# Reading a nanobody's interface with a YopX domain protein

The target is a YopX protein domain-containing protein from Clostridium botulinum. The site combines strands bearing nonpolar side chains with a lysine-rich loop.

Target sequence: MRKIKFRAWDKIDEKIREVTLIDFEYKKVKLLNDYTDESYLRNFEEVILLEYTGLKDVNNKEFYEGDILHIEIKDKKIKNKIIASSNEVVEHKGYKFGVVWGGHRDFIGLDGFYNTTFKVIGNVYEDSKLLQEG

Starting nanobody: QVQLVETGGGLVQPGGSLRLSCTASGFTREPLFTTWYRQAPGKQRELVAVILNFSGETNYTDSVRGRFTISRDNTKNMVYLQMNSLKPEDTAVYYCNVDGDDSWGQGTQVTVSS

Folding the sequences together gives this model.
Amino acid sequence: MRKIKFRAWDKIDEKIREVTLIDFEYKKVKLLNDYTDESYLRNFEEVILLEYTGLKDVNNKEFYEGDILHIEIKDKKIKNKIIASSNEVVEHKGYKFGVVWGGHRDFIGLDGFYNTTFKVIGNVYEDSKLLQEG
Amino acid sequence: QVQLVETGGGLVQPGGSLRLSCTASGFTREPLFTTWYRQAPGKQRELVAVILNFSGETNYTDSVRGRFTISRDNTKNMVYLQMNSLKPEDTAVYYCNVDGDDSWGQGTQVTVSS
Repeated sequence: MRKIKFRAWDKIDEKIREVTLIDFEYKKVKLLNDYTDESYLRNFEEVILLEYTGLKDVNNKEFYEGDILHIEIKDKKIKNKIIASSNEVVEHKGYKFGVVWGGHRDFIGLDGFYNTTFKVIGNVYEDSKLLQEG
Repeated sequence: QVQLVETGGGLVQPGGSLRLSCTASGFTREPLFTTWYRQAPGKQRELVAVILNFSGETNYTDSVRGRFTISRDNTKNMVYLQMNSLKPEDTAVYYCNVDGDDSWGQGTQVTVSS
């Protein structure tokens, strides 16, 4: 079975939360505060839902839409030499998760990377300054 | 299967210039990057230059930075290596490669001697 799960940016508390329930009829989302271990409700307009990509980073950390990845493309012919690196936001466009990279701002699906490591370094809502550093 | 053809090598005097061309075909998907390598006799193959197809970003090994320029012509599906201010230590067989594919072309010989 495909693993389907979400996090959410809670616009009110300004925190990333685990989503435990989505109620499409009443347009509610149930969020878990993992610090207090308490659940609470938000309206759909009060959150941004962030889908799990189904992928794990180099440290085996599951990552989501809105996460910032440090991406390193490596040369398999010259062992572990880094060809290129960048910090990019995970986006969902069409049927794929990917990133927008480079001066032409092309969307690259995560499945289009070879000999590449991804490392979660933050998320776009809490850590946006990581995108400004080279 | 990926096929790689390098052209443009030759004999040139120190300070001279050459332009190498790389034609690559047989992809099932658009390559992420194209790389030039070189191998001198008795030495290991080394990275020379890389271009990222999706962004146009380039990078170079230190010994050629400022002298060599990698570029890509999307309309002809070709990648070039413009080599200026050539030195005897640039003498090698030059190979192109896409995405680190295990396939290699024949390479093109560059010889820099007076």

Numbering is sequential along each chain, not an antibody scheme. Every structure and effect here comes from computer prediction, not measurement. Each candidate mutates the baseline, the best nanobody so far, and residues are the binder's unless labelled as the target's.

## 1. Position 52

CDR2's Leu52 rests against target Ala84 and Trp101. What does p.Leu52Met do?

Result: It is predicted to be harmful. No reliable complex emerges to explain why, though flexible methionine may fit less snugly than branched leucine.

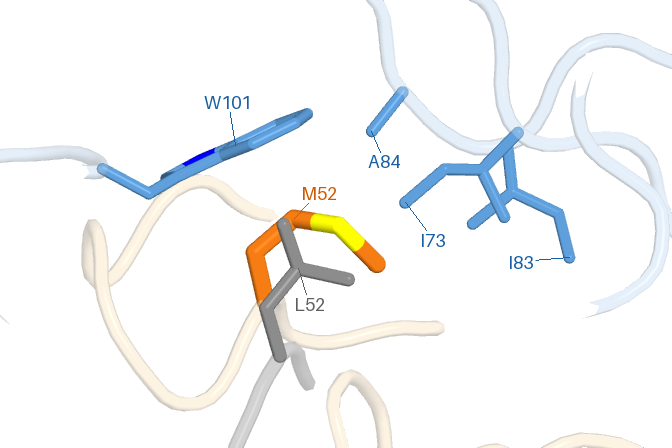
p.Leu52Met near target Ala84 and Trp101, with the old side chain gray, the new one orange and target residues blue. Here and below, any dashes link polar atoms that lie close in one sampled model; some don't hold up in repeat predictions, and the text doesn't count them.

## 2. Position 33

In CDR1, Phe33 contacts target Ile73 and Ile83. How does adding a hydroxyl with p.Phe33Tyr fare?

Result: A predicted gain makes this the baseline. Tyr33 keeps both contacts and, like Asp99's backbone, now hydrogen-bonds to target Asn115. The hydroxyl probably adds a polar anchor without sacrificing packing.

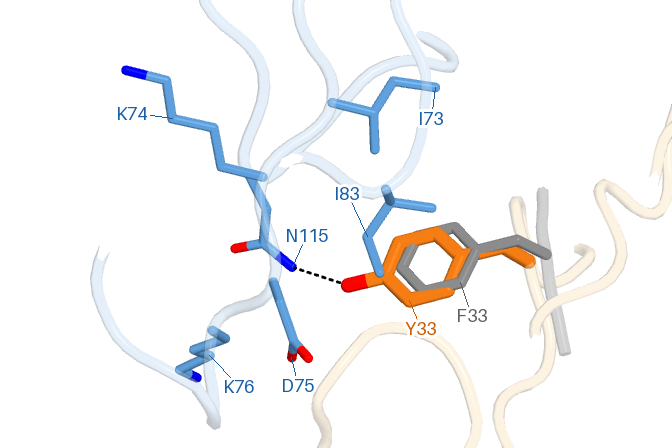
p.Phe33Tyr with target Ile73, Ile83 and Asn115.

## 3. Positions 35 and 55

Thr35 (CDR1) grazes target Ile83, while Ser55 (CDR2) brushes target Trp101 and His104. What follows from p.Thr35His with p.Ser55Arg?

Result: The predicted loss is large, with no dependable binding pose. Either bulkier residue might crowd the interface.

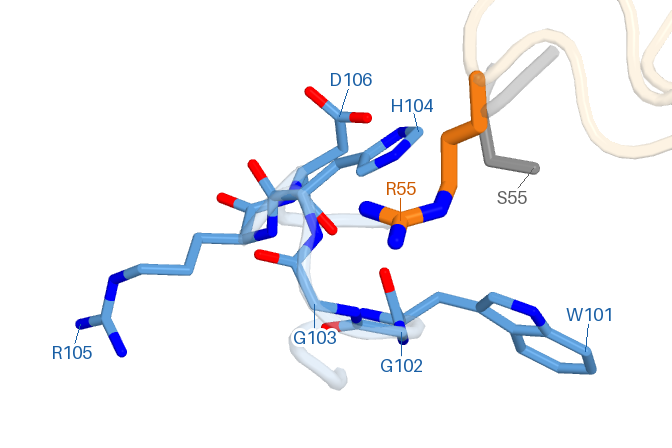
p.Ser55Arg overlaid on the baseline pose, near target Trp101 and His104.

## 4. Positions 29, 35, 55 and 101

Arg29 (CDR1) lies against target Tyr114, Asp101 (CDR3) hydrogen-bonds through its backbone to target Lys77, and Thr35 and Ser55 make glancing contacts. What about p.Arg29Lys, p.Thr35Arg, p.Ser55Arg and p.Asp101Leu?

Result: They are predicted to impair binding severely, leaving the pose uncertain. Added positive charge may suit this lysine-rich site poorly, but no mutation is isolated.

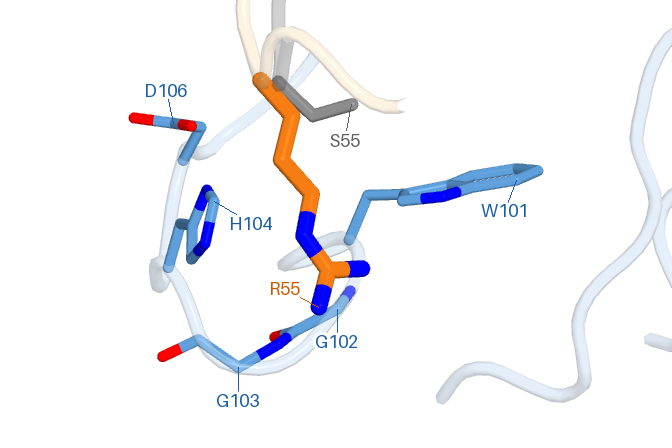
p.Ser55Arg overlaid on the baseline pose, beside target Trp101, His104 and Asp106.

## 5. Position 99

CDR3's Asp99 leans on target Tyr114, its backbone bonded to target Asn115. How does p.Asp99Leu compare?

Result: It is predicted to be helpful and becomes the baseline. Leu99 only skims those residues, but Arg29 hydrogen-bonds to target Asp111's backbone, and Gly100's backbone to target Asn115. The benefit may come from the loops resettling.

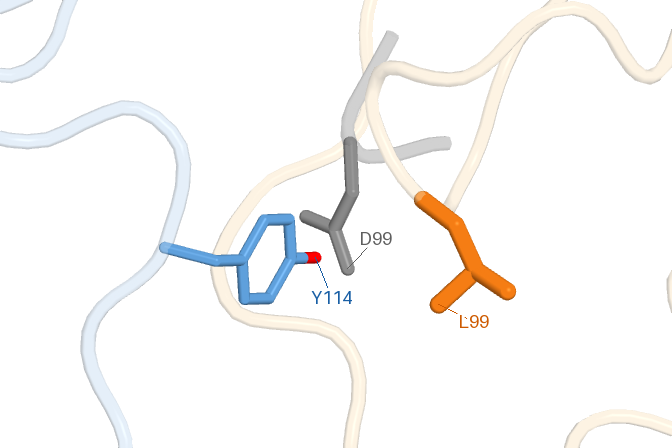
p.Asp99Leu beside target Tyr114.

## 6. Positions 99 and 101

Leu99 now skims target Tyr114 and Asn115, and Asp101 grazes target Lys77. What do p.Leu99Asp and p.Asp101Glu bring?

Result: They bring a predicted loss. The new residues' backbones bond to target Asn115 and Lys77, and Arg29 bonds to target Tyr114. However, Leu32 and Gly100 lose backbone hydrogen bonds, which may outweigh those additions.

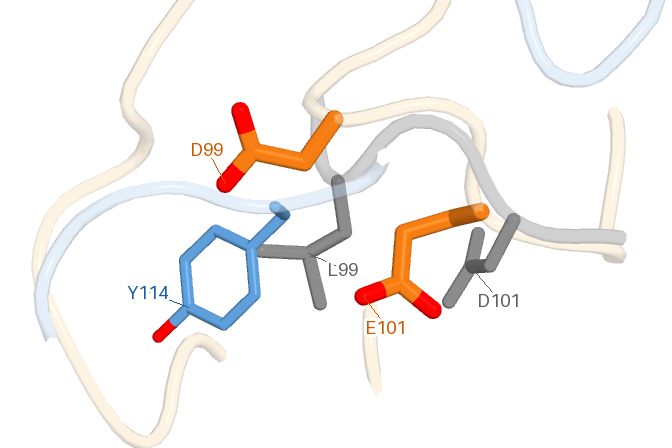
p.Leu99Asp and p.Asp101Glu with target Tyr114.

## 7. Positions 29, 50, 59 and 98

Arg29 engages target Asp111 and Tyr114. In CDR2, Val50 packs against target Ile83, which Asn59 brushes, while CDR3's Val98 grazes target Tyr114. How do p.Arg29Tyr, p.Val50Thr, p.Asn59Gln and p.Val98Ile fare?

Result: The set is predicted to be very harmful. Without a trustworthy pose, the cause stays unclear.

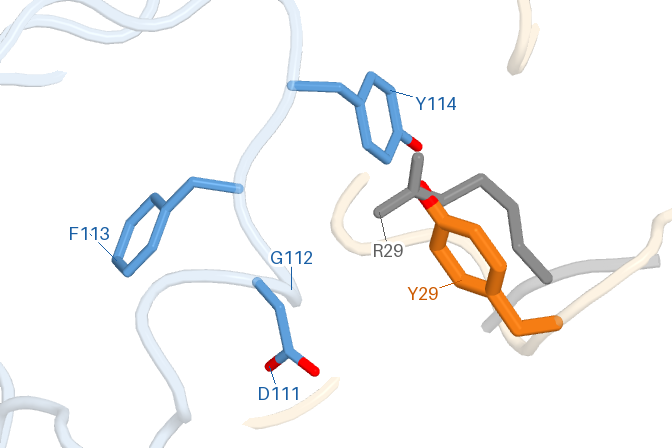
p.Arg29Tyr overlaid on the baseline pose, near target Asp111 and Tyr114.

## 8. Positions 30, 33, 99 and 101

Tyr33 contacts target Ile73, Ile83 and Asn115. Glu30 (CDR1) and Leu99 skim target Tyr114, and Asp101 skims target Lys77. What happens with p.Glu30Asp, p.Tyr33Leu, p.Leu99Asp and p.Asp101Asn?

Result: Binding is predicted to weaken. Leu33 contacts target Ile83 and Tyr114 but gives up target Ile73 and Asn115, while Leu32 and Gly100 lose backbone bonds. Removing tyrosine's ring and hydroxyl plausibly contributes.

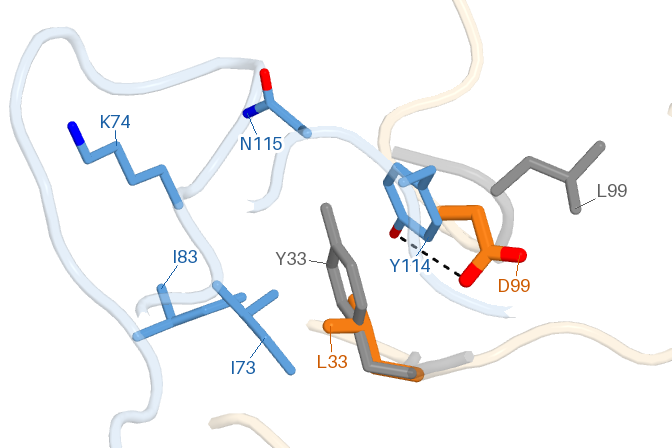
p.Tyr33Leu and p.Leu99Asp with target Ile73, Ile83, Tyr114 and Asn115.

## 9. Positions 32, 99, 101 and 102

CDR1's Leu32 sits against target Ile73, Phe113 and Tyr114. Leu99 and Asp101 touch the target lightly, and Asp102 (CDR3) forms a salt bridge with target Lys77. What about p.Leu32Phe, p.Leu99Asp, p.Asp101Glu and p.Asp102Gly?

Result: Together they are predicted to improve binding, and all enter the baseline. Phe32 keeps leucine's packing partners, Glu101 gains a salt bridge to target Lys76 and a hydrogen bond to target Tyr114, and Gly102's backbone bonds to target Lys77. Tyr33 switches its hydrogen bonding to target Asp75 and Lys76's backbone.

Candidate 6 shares two of these mutations, so Phe32, Gly102 or both apparently make the difference, perhaps through fuller packing or a more pliable loop.

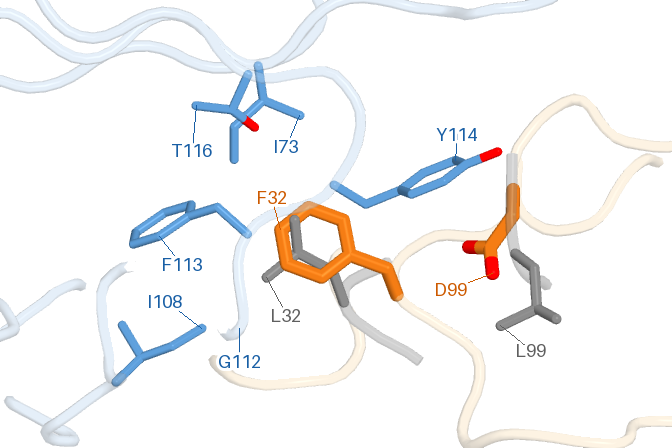
p.Leu32Phe and p.Leu99Asp with target Ile73, Phe113 and Tyr114.

## 10. Position 57

CDR2's Glu57 hydrogen-bonds to target Trp101. What is the effect of p.Glu57Leu?

Result: It is predicted to impair binding. Leu57 lies against the tryptophan, and Glu101 loses packing with target Lys76. In this setting, the nonpolar contact seemingly does not repay what is lost.

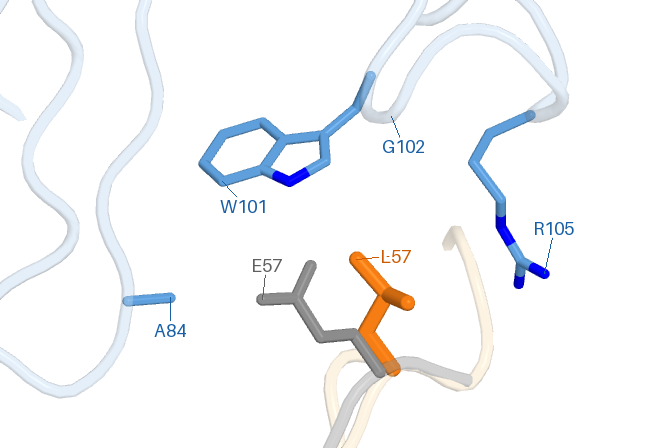
p.Glu57Leu beside target Trp101.

## 11. Positions 101 and 102

Glu101 holds target Lys76 and Tyr114, and Gly102's backbone binds target Lys77. How do p.Glu101Ile and p.Gly102Tyr compare?

Result: A large predicted loss follows. Ile101 makes just a backbone bond to target Lys77, which Tyr102 only grazes, and Tyr33 releases target Asp75 and Lys76. Uncharged bulk probably complements this charged loop poorly.

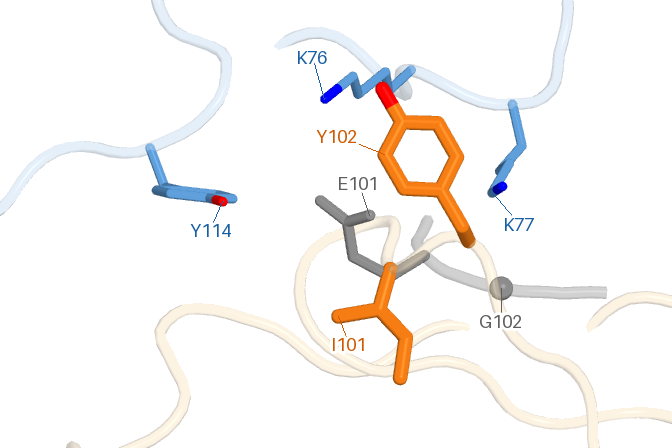
p.Glu101Ile and p.Gly102Tyr with target Lys76, Lys77 and Tyr114.

## 12. Position 55

Ser55 brushes target Trp101, His104 and Asp106. What does p.Ser55Asn do?

Result: It is predicted to be harmless but no advance, so the baseline stands. Asn55 also reaches target Gly102, yet all its contacts remain faint, which may explain the tie.

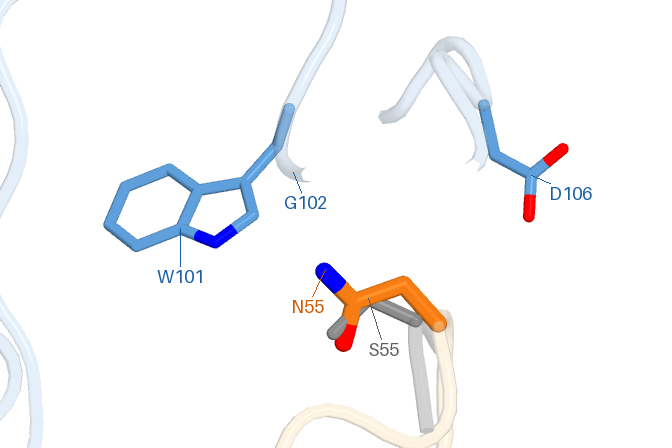
p.Ser55Asn near target Trp101, Gly102 and Asp106.

## 13. Position 54

CDR2's Phe54 nestles among target Ile73, Trp101 and Ile108. How does p.Phe54Trp fare?

Result: Predicted binding is about unchanged, and phenylalanine stays. Trp54 keeps target Trp101 and Ile108 but leaves Ile73, suggesting that the larger ring fits without adding anything.

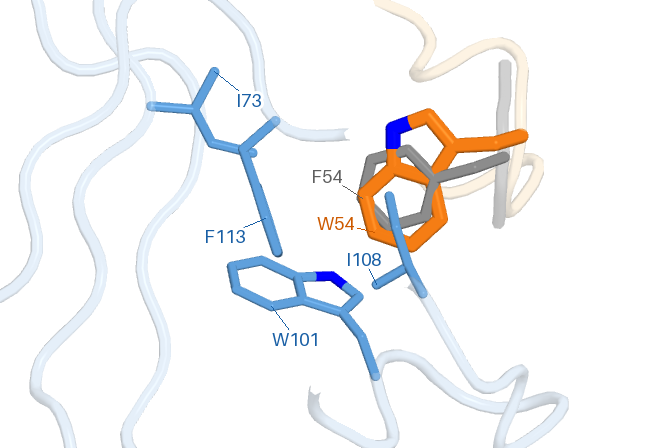
p.Phe54Trp among target Ile73, Trp101 and Ile108.

## 14. Position 100

CDR3's Gly100 lightly touches target Asp75, Lys76 and Lys77. What happens with p.Gly100Arg?

Result: It is predicted to be very harmful. Arg100 lies on target Tyr114, while Glu101 loses its bond to that tyrosine and Tyr33 its bond to target Asp75. A long, positive side chain likely unsettles the loop beside the target's lysines.

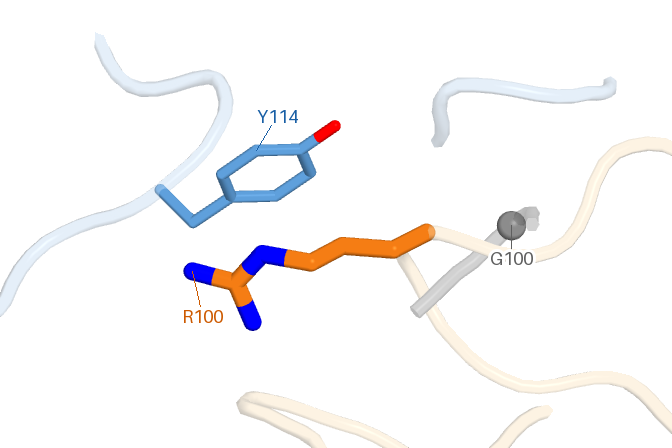
p.Gly100Arg near target Tyr114, with the old binder overlaid on the new pose.

## 15. Positions 54 and 59

Phe54 contacts target Ile73, Trp101 and Ile108, while Asn59 grazes target Ile83. What follows from p.Phe54Tyr with p.Asn59Tyr?

Result: Predicted binding falls sharply. Tyr54 retains only target Ile108, Tyr59 meets target Ala84, and Leu52 loses target Ile73. A hydroxyl may suit this nonpolar patch badly, though Tyr59 could equally be responsible.

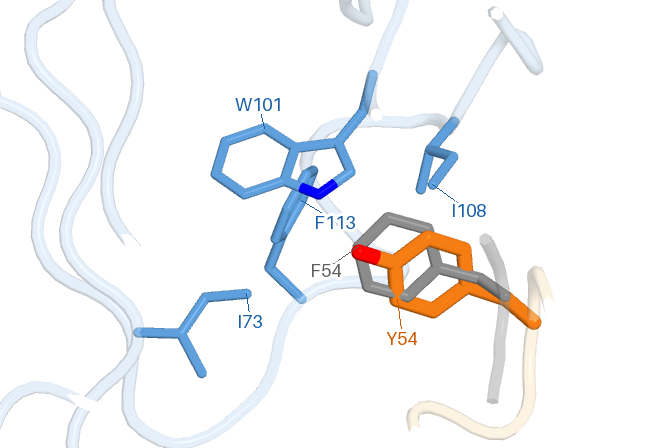
p.Phe54Tyr with target Ile73, Trp101 and Ile108.

## 16. Positions 55 and 57

Ser55 skims target Trp101, His104 and Asp106, and Glu57 hydrogen-bonds to that tryptophan. What do p.Ser55Asn and p.Glu57Leu do together?

Result: The pair is predicted to be helpful and becomes the baseline. Asn55 settles against target Asp106, Leu57 against target Trp101, and Asn59 hydrogen-bonds to target Ile83's backbone. Neither mutation helps alone, so they may reseat CDR2 cooperatively.

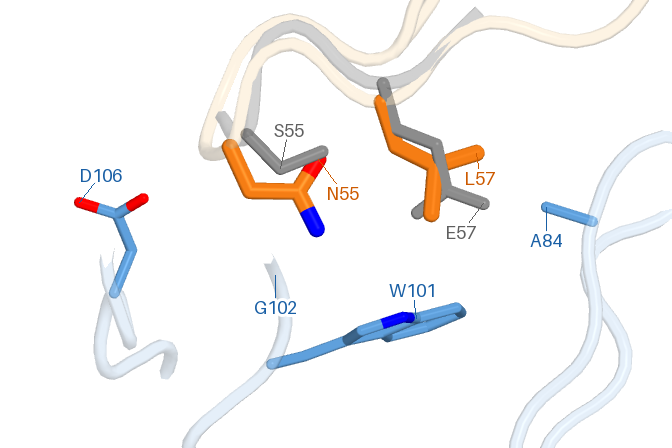
p.Ser55Asn and p.Glu57Leu with target Trp101 and Asp106.

## 17. Positions 50 and 100

Val50 packs against target Ile83, and Gly100 skims target residues 75 to 77. What about p.Val50Tyr with p.Gly100Glu?

Result: The predicted loss is large, and no credible pose emerges. Either position may lack room for a bigger residue.

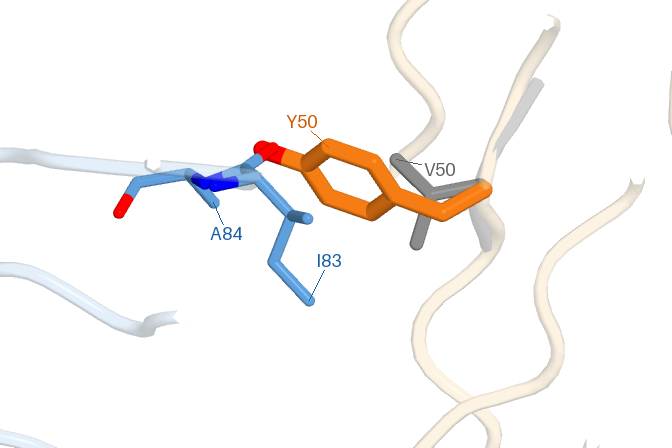
p.Val50Tyr overlaid on the baseline pose, near target Ile83 and Ala84.

## What this target wants

Candidate 16 is the best overall, predicted to bind far better than the start, with a confidently modelled interface. It carries p.Leu32Phe, p.Phe33Tyr, p.Ser55Asn, p.Glu57Leu, p.Asp101Glu and p.Asp102Gly.

Final nanobody: QVQLVETGGGLVQPGGSLRLSCTASGFTREPFYTTWYRQAPGKQRELVAVILNFNGLTNYTDSVRGRFTISRDNTKNMVYLQMNSLKPEDTAVYYCNVDGEGSWGQGTQVTVSS

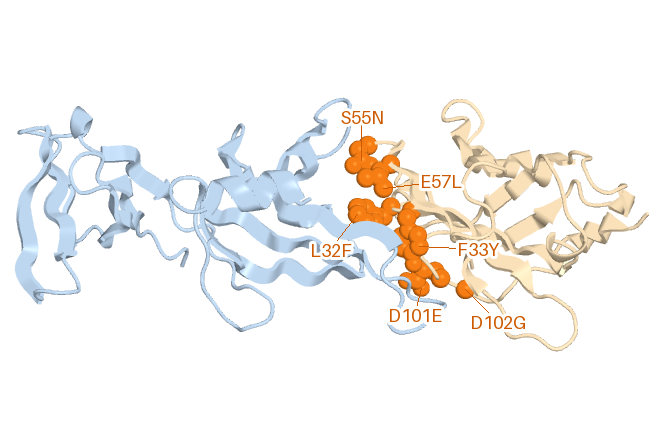
The final complex, with the target pale blue, the binder pale orange and side chains differing from the start as orange spheres.

The predictions favor nonpolar side chains on the target's nonpolar patches: Phe32 against target Ile73, Phe113 and Tyr114, Val50 on target Ile83, Leu52 on target Ile73, and phenylalanine or tryptophan at 54 against target Trp101 and Ile108. Leu57 is favored when paired with Asn55.

At the target's charged loop, they favor polar partners. Tyr33 and framework Tyr37 hydrogen-bond to target Asp75, and Glu101 pairs with target Lys76, flanked by glycines at 100 and 102.

They disfavor methionine at 52, arginine at 100, and uncharged bulk at 101 and 102 together. Combinations that enlarge positions 35, 50 or 59 also fare badly in the predictions, although those individual effects remain unresolved.